Side-chain choices for a minibinder against a Sphingomonadaceae copper(I)-binding protein

The binder covered a methionine-rich stretch of strands on a copper(I)-binding protein from Sphingomonadaceae, a surface dotted with histidines and bordered by charged residues and loops rich in alanine, proline and glycine. All structures and binding outcomes here were computed, not measured.

Target sequence: MRFPITAAIASIALFACSSAEEAAPLETVENAWVRLPAVDGRPAAAYFMLNGGEAGDTLLAVDSERVATIELHETTMEDGVMRMRPIMSADVPAGETVAFEPGGRHAMLFGIDPEITPGTSVSLNFRFDSGRDVSVDAVTIAAGGDAPFEAAQPE

Starting binder, 70 residues: QEYEEFEFFFKEAKELFKKEGFEDQFEMFAPFMYSAFRELKEEGEPPNEEEEREIQEELYKEFIEGLKKQ

A model of the two together, with the target as the first chain:
């Protein structure tokens, strides 16, 4: 006499629905801001953070419809002596963030539209050696105002 | 590509900015002076060392007055 063997293998269909949430890519340019001139007809300065991403890149130029000419510069200070020089480009290595910040590198903005008021935005276009163009809105502050972002730190 | 290195000899300038209450604006003084001296070079004869100091002092006064008008 044989009993029927009911082997119910409950096939649990593991629904492998991996909804991999894509991490948002880092913005190439973050925290862009402009300090407006203390004296009419003199340059403003722009500051920002550059993210190199997976491949790295090189910043070649910054432009704006509200600014006649933009140059990249580096300022150093040692024992109360300031040195300032133009730079032709800024490298941003893969996986790194490079800061343009007060006391260091900056974009020098000649002939900024004098009708720009503090607290408004100015569009800046960043051109990279890779062929990328990145436009951001930079917050503007009065010459005597506080910087709107904390300075980058090595650690 | 050539670049122009510009040295500021006004060693007390940072302390003067601090006394006026504009310590954080000291970094903008470099771009301001750079633009002024660049204009002078384009107009002809560059200033000598004594003239540079006098010009830097006048530029400091102009910059501070500009900040005070904010």
């Amino acid at each position: 006499m044989r009993f029927p063997i009911t082997a119910a293998i409950a096939s649990i269909a593991l629904f492998a629905c991996s909804s991999a949430e894509e991490a948002a890519p880092l913005e190439t340019v973050e925290n862009a801001w402009v300090r407006l001139p203390a004296v009419d007809g003199r340059p403003a300065a722009a500051y920002f953070m550059l993210n190199g991403g997976e491949a790295g890149d090189t910043l070649l130029a910054v432009d704006s419809e509200r600014v006649a000419t933009i140059e990249l510069h580096e300022t150093t200070m040692e024992d109360g002596v300031m040195r300032m020089r133009p730079i032709m480009s800024a490298d941003v290595p893969a996986g790194e963030t490079v800061a343009f910040e007060p006391g260091g590198r900056h974009a020098m903005l000649f002939g900024i539209d004098p009708e720009i008021t503090p607290g408004t935005s100015v569009s800046l276009n960043f051109r990279f050696d890779s062929g990328r163009d990145v436009s951001v809105d930079a917050v503007t502050i009065a010459a005597g105002g506080d910087a709107p972002f904390e300075a980058a730190q090595p650690e | 590509q050539e670049y122009e290195e510009f040295e500021f000899f006004f060693k007390e300038a940072k302390e003067l900015f601090k006394k006026e209450g504009f310590e954080d604006q000291f970094e903008m003084f470099a771009p301001f002076m750079y633009s002024a001296f660049r204009e002078l070079k384009e107009e002809g004869e560059p200033p000598n060392e004594e003239e540079e100091r006098e010009i830097q002092e006048e530029l400091y006064k102009e910059f501070i007055e500009g900040l005070k008008k904010q």

At the start, the binder's short strand paired with the backbone of target Met82 and Met84. Its second helix lay across target His73, His106 and Met108, and its third helix touched target Ala38 and Val39. Each candidate was made by mutating the working design, meaning the best binder up to that point.

1. Q25S, Y34R and F63Y together ranked far worse than the start. Binder Gln25 had hydrogen-bonded to the backbone of target Gly144, Tyr34 had rested on target His73, Met84 and Met108, and Phe63 on target Ala38. The candidate could not be placed reliably, so its contacts were unknown. Putting arginine's charge against methionines was plausibly costly, though it was not tested alone.

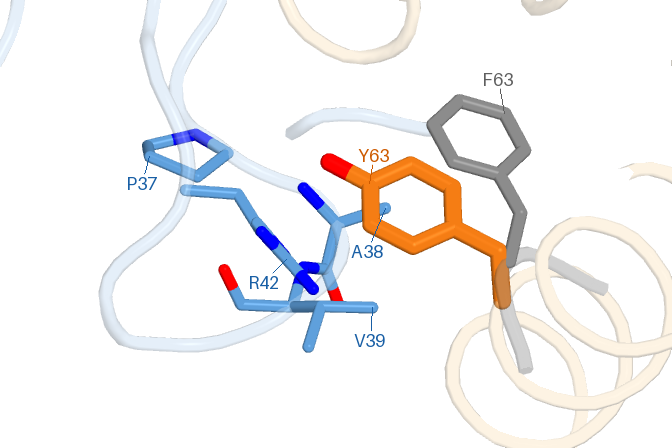
F63Y overlaid on the earlier pose near target Pro37, Ala38, Val39 and Arg42, with the old side chain gray, the new one orange and the target's residues blue. The close-ups each come from a single predicted structure, whose polar contacts are dashed; the discussion ignores those that don't recur across predictions.

2. With E5V, E39D and F63A, predicted binding was weaker. Binder Glu5 and Glu39 had formed salt bridges with target Arg83 and Arg42, respectively. Valine has no charge, aspartate has less reach, and alanine offers target Ala38 little surface. Any of these could have mattered, but no trustworthy pose emerged to show which.

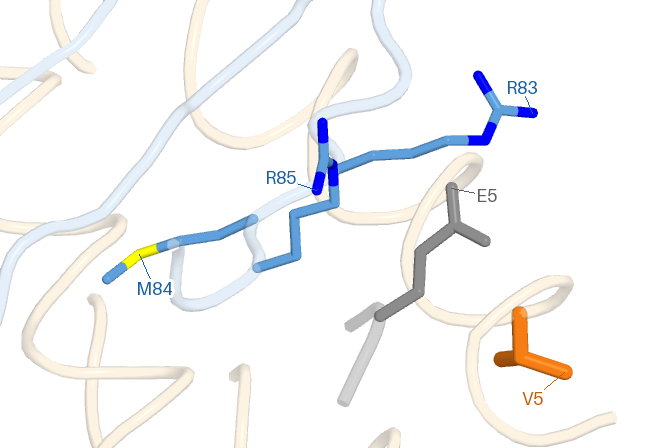
E5V overlaid on the earlier pose, beside target Arg83, Met84 and Arg85.

3. P31I alone ranked far better and became the working design. Isoleucine kept proline's contacts with target Met84, His106 and Met108 and also reached Pro43. Nearby, binder Glu27 gained hydrogen bonds to target Thr75 and the Gly103 backbone, although binder Gln25 and Met28 gave up some contacts. The larger nonpolar side chain probably filled this patch better, and removing a proline may also have steadied the second helix.

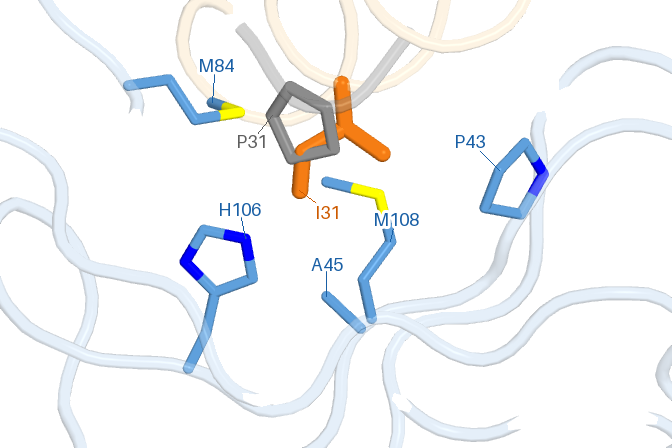
P31I among target Pro43, Ala45, Met84, His106 and Met108.

4. The combination of S35E, A36Q and R38F was far inferior by the score. The binder adopted a different pose, in which its Glu35 hydrogen-bonded to target Tyr47, Gln36 to the backbone of target Pro43, and Phe38 lay against target His73, Met84 and Phe110. These contacts apparently did not make up for the earlier arrangement, with small binder Ser35 against target Pro43 and binder Arg38 paired with target Glu71.

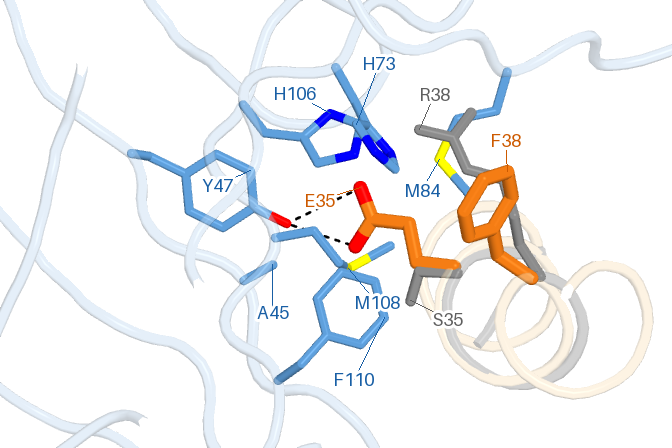
S35E and R38F, with the earlier binder overlaid, near target Tyr47, His73, Met84, Met108 and Phe110.

5. F10Y left predicted binding essentially unchanged and was not kept. Either ring, in the binder's first helix, leaned on target Met82, and the added hydroxyl found no evident partner.

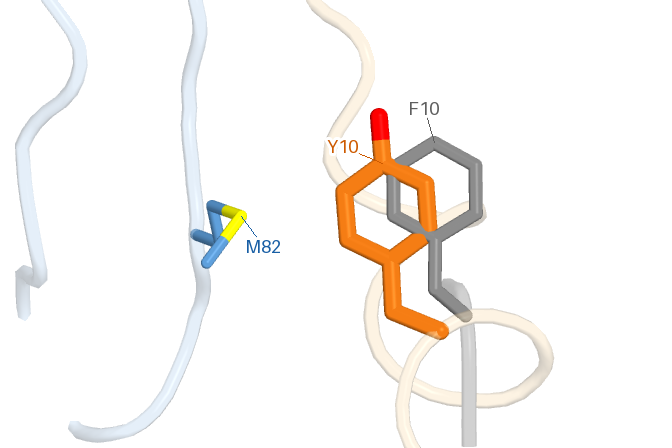
F10Y beside target Met82.

6. E7Q, Q25L and Y34F ranked about level with the working design, which stayed in place. Binder Gln7 lost the salt bridge to target Arg83, and Leu25 lost a hydrogen bond to the backbone of target Ala143, while binder Asp24 gained a salt bridge to target Arg35. Binder Phe34 covered the same residues as tyrosine had, suggesting that the ring mattered more than its hydroxyl.

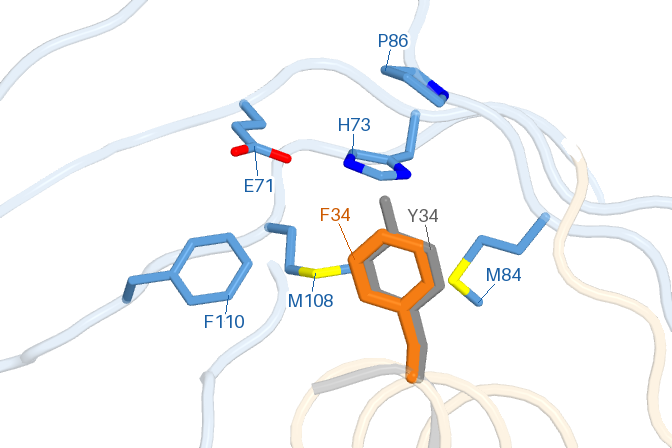
Y34F with target Glu71, His73, Met84 and Met108.

7. F9D made no real difference to the ranking and was set aside. On the binder's strand, Phe9 had touched target Val81, whereas aspartate only grazed target Gly80. That aromatic contact seemed to contribute little in this design.

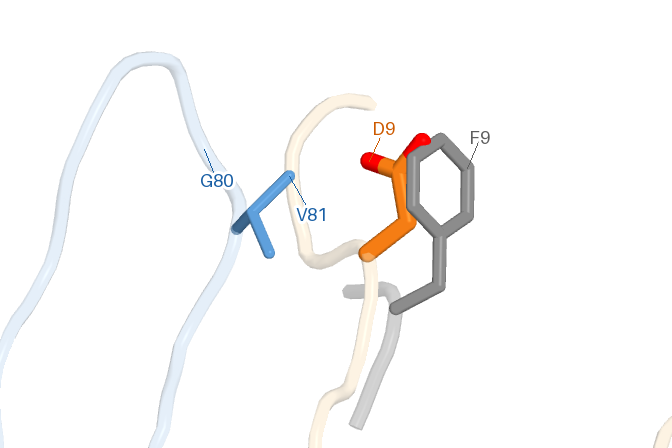
F9D next to target Gly80 and Val81.

8. Predicted binding was stronger with F26L, M33L and A36V, and all three second-helix mutations were carried forward. Binder Leu26 stayed on target Met82 but let go of Met77. Binder Val36 pressed against target Arg42, which alanine had hardly reached, while position 33 had no lasting target contact before or after. Better packing against the arginine or within the binder could explain the gain, but no mutation was isolated.

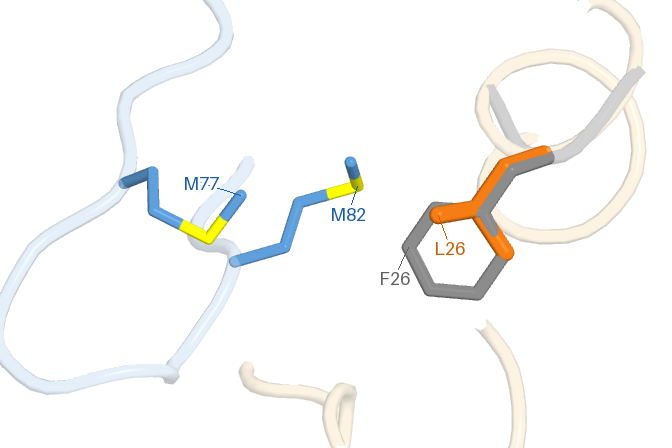
F26L with target Met77 and Met82.

9. F6L was on a par by the score and was not adopted. Binder Phe6 had only brushed target Met82, and leucine made no persistent contact, consistent with a strand side chain that did little at the interface.

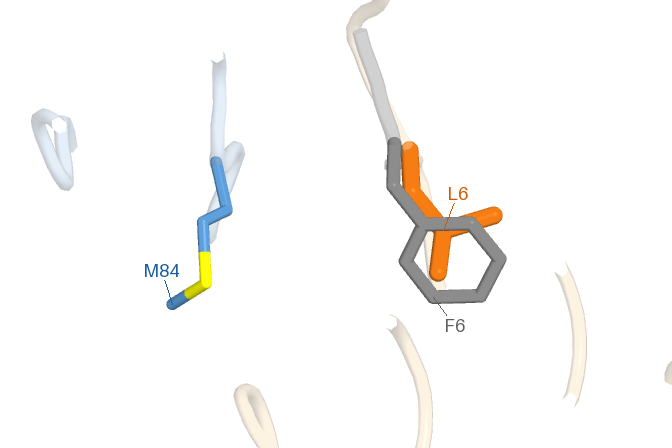
F6L near target Met84.

10. F17L, M28S and F32K ranked worse. Binder Phe32 had spanned target Val39 and Arg42, but lysine kept only Arg42, putting like charges together. Binder Ser28 scarcely reached target Arg35, where methionine had rested, and position 17 made no stable target contact. Losing the ring at 32 was a reasonable suspect, though the other mutations may have contributed.

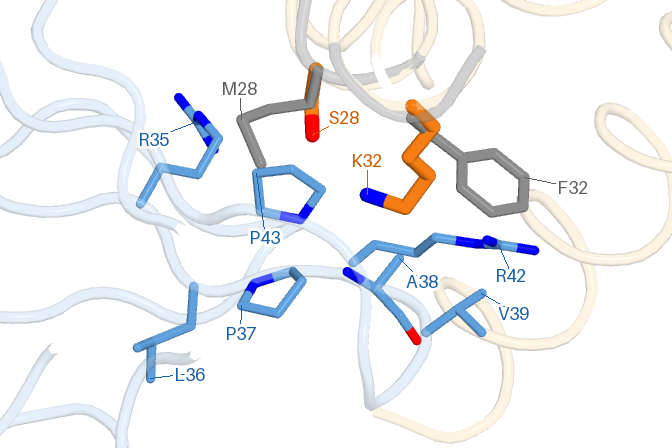
F32K and M28S near target Arg35, Val39 and Arg42.

11. For E7S, F8Q and Q70F, predicted binding was weaker. Binder Ser7 still touched target Val81 but could not form glutamate's salt bridge to Arg83. Neither residue at binder position 8 held a steady contact, and both at position 70 merely skimmed the target's loops. Candidate 6 had lost the same bridge without a net penalty, so the contacts did not fully explain this result.

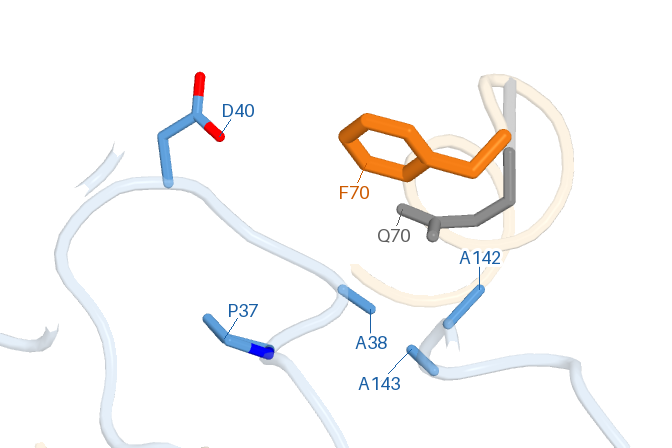
Q70F near target Pro37, Ala38, Ala142 and Ala143.

12. F10Y, M28A and E45I proved superior by the score and entered the working design. Binder Tyr10 now lay against target Met77, Gly80 and Val81 as well as Met82, and its backbone hydrogen-bonded to that of Gly80. Binder Glu5 gained a salt bridge with target Arg83. Binder Ala28 largely withdrew from target Arg35, and position 45 had no lasting contact either way. Since F10Y alone had been neutral in candidate 5, any benefit from it probably depended on its companions or on the mutations from candidate 8.

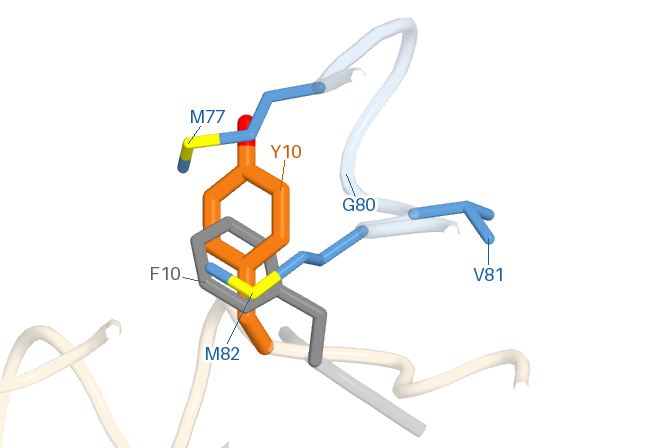
F10Y with target Met77, Gly80, Val81 and Met82.

13. F8A, E27N and L67F made predicted binding much weaker. Binder Glu27 had hydrogen-bonded to target Tyr47, Thr75 and the Gly103 backbone, whereas the shorter, neutral asparagine retained only contact with Pro102. Binder Ala8 lost hold of target Met82, and the backbone pairing at binder positions 6, 8 and 10 disappeared. Binder Phe67 traded target Ala38 for Gly144. Both the lost polar network and the loosened strand were likely contributors.

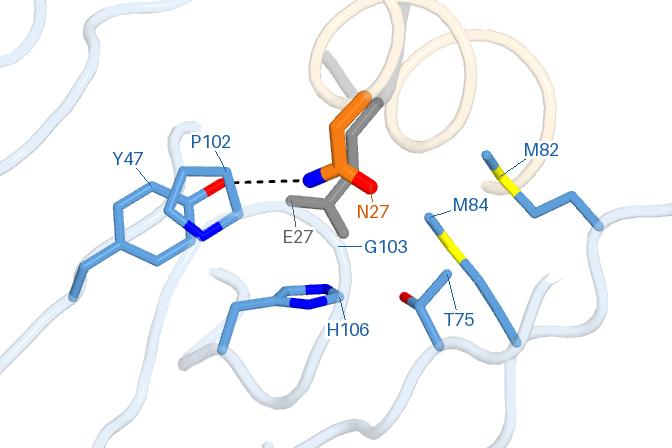
E27N among target Tyr47, Thr75, Pro102, Gly103 and His106.

14. R38Y on its own ranked worse. Binder Arg38 had formed a salt bridge with target Glu71, and tyrosine found no stable contact to replace it. This single mutation was the clearest sign that the position suited a long, positively charged side chain.

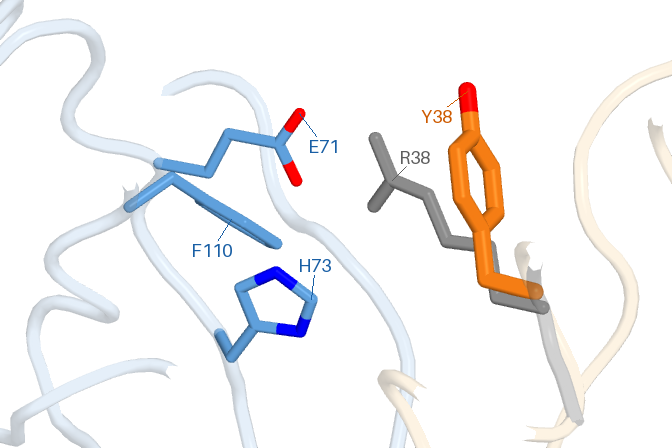
R38Y near target Glu71, His73 and Phe110.

15. The candidate carrying F8I, Y10H and E39L was inferior by the score. Binder Ile8 lost phenylalanine's close packing and backbone hydrogen bond with target Met82. Binder His10 kept much of tyrosine's footprint but not target Val81, and binder Leu39 could not pair with target Arg42. The cost may have come from the strand, the missing salt bridge or both.

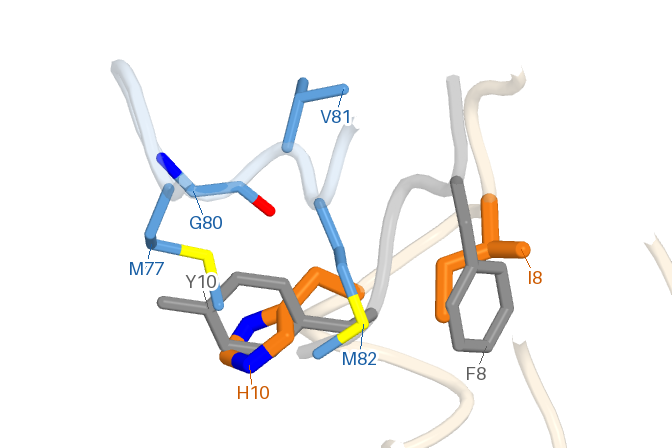
Y10H and F8I with target Met77, Gly80, Val81 and Met82.

16. Predicted binding weakened with F9W, R38H and E39Q. Binder Trp9 added contact with target Gly80, but binder His38 no longer engaged target Glu71, and binder Gln39 held target Arg42 by a hydrogen bond in place of a salt bridge. Losing both charge pairs probably outweighed anything the larger ring offered.

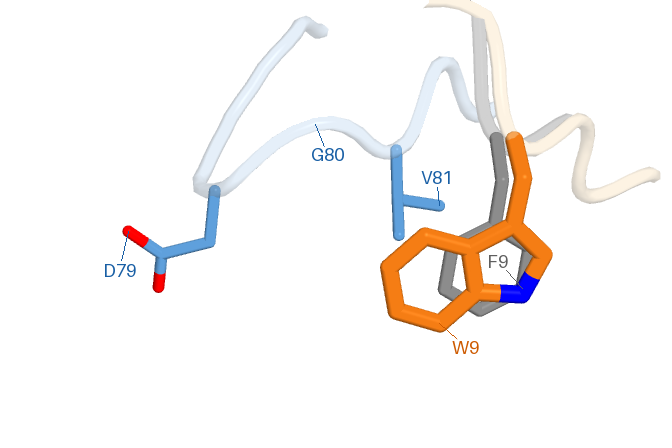
F9W beside target Asp79, Gly80 and Val81.

17. F9Y, Y34W and L67Q ranked far worse. Binder Tyr9 lost target Val81, binder Gln67 left target Ala38 for Gly144, and binder Phe22 and Gln25 lost contacts with the target's Ala143 and Gly144 loop. Binder Trp34 still touched target His73, Met84 and Met108. Its bulk, or a polar residue replacing leucine, may have disturbed the fit, but the contacts did not settle which.

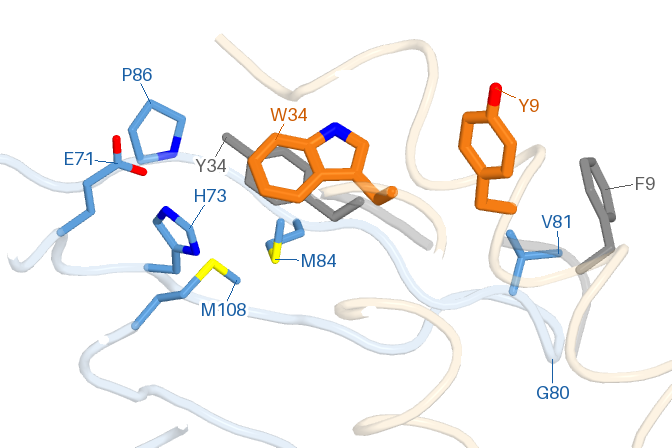
Y34W and F9Y near target His73, Val81, Met84 and Met108.

The best design overall was candidate 12, which carried F10Y, F26L, M28A, P31I, M33L, A36V and E45I. It ranked far better than the start, and its interface was predicted with confidence.

Final binder sequence: QEYEEFEFFYKEAKELFKKEGFEDQLEAFAIFLYSVFRELKEEGIPPNEEEEREIQEELYKEFIEGLKKQ

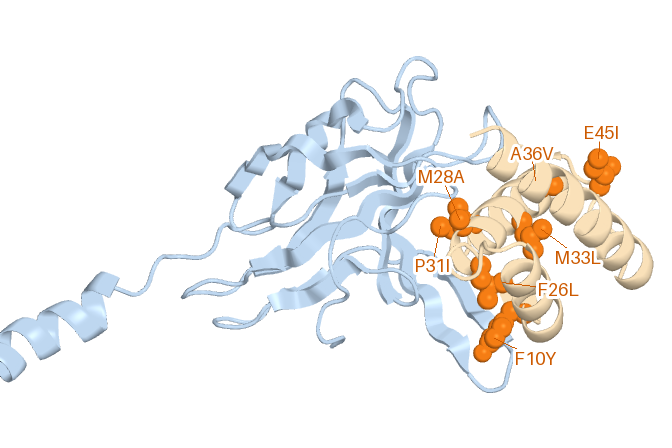
The final complex, with the target pale blue, the binder pale orange and side chains that differ from the start as orange spheres.

For this target, the predictions favored a nonpolar center on the binder's second helix: isoleucine at 31 against target Pro43, Met84, His106 and Met108, tyrosine or phenylalanine at 34, and phenylalanine at 32 over target Val39. Around it they favored long polar side chains, with binder Glu27 reaching target Tyr47, Thr75 and Gly103, binder Arg38 facing target Glu71, and binder Glu39 facing target Arg42. They also favored backbone pairing along target Gly80 to Met84, with binder Phe8 and Tyr10 over Met82, while binder positions 6 and 9 each tolerated a single substitution.

The choices to avoid were proline at binder position 31 and trading away the positive charge at 38, both supported by single mutations. On the less direct evidence of grouped mutations, the predictions also disfavored shortening or neutralizing binder Glu27 and Glu39, removing the ring at 8 or 32, putting arginine or tryptophan at 34, and replacing the small Ser35 with glutamate.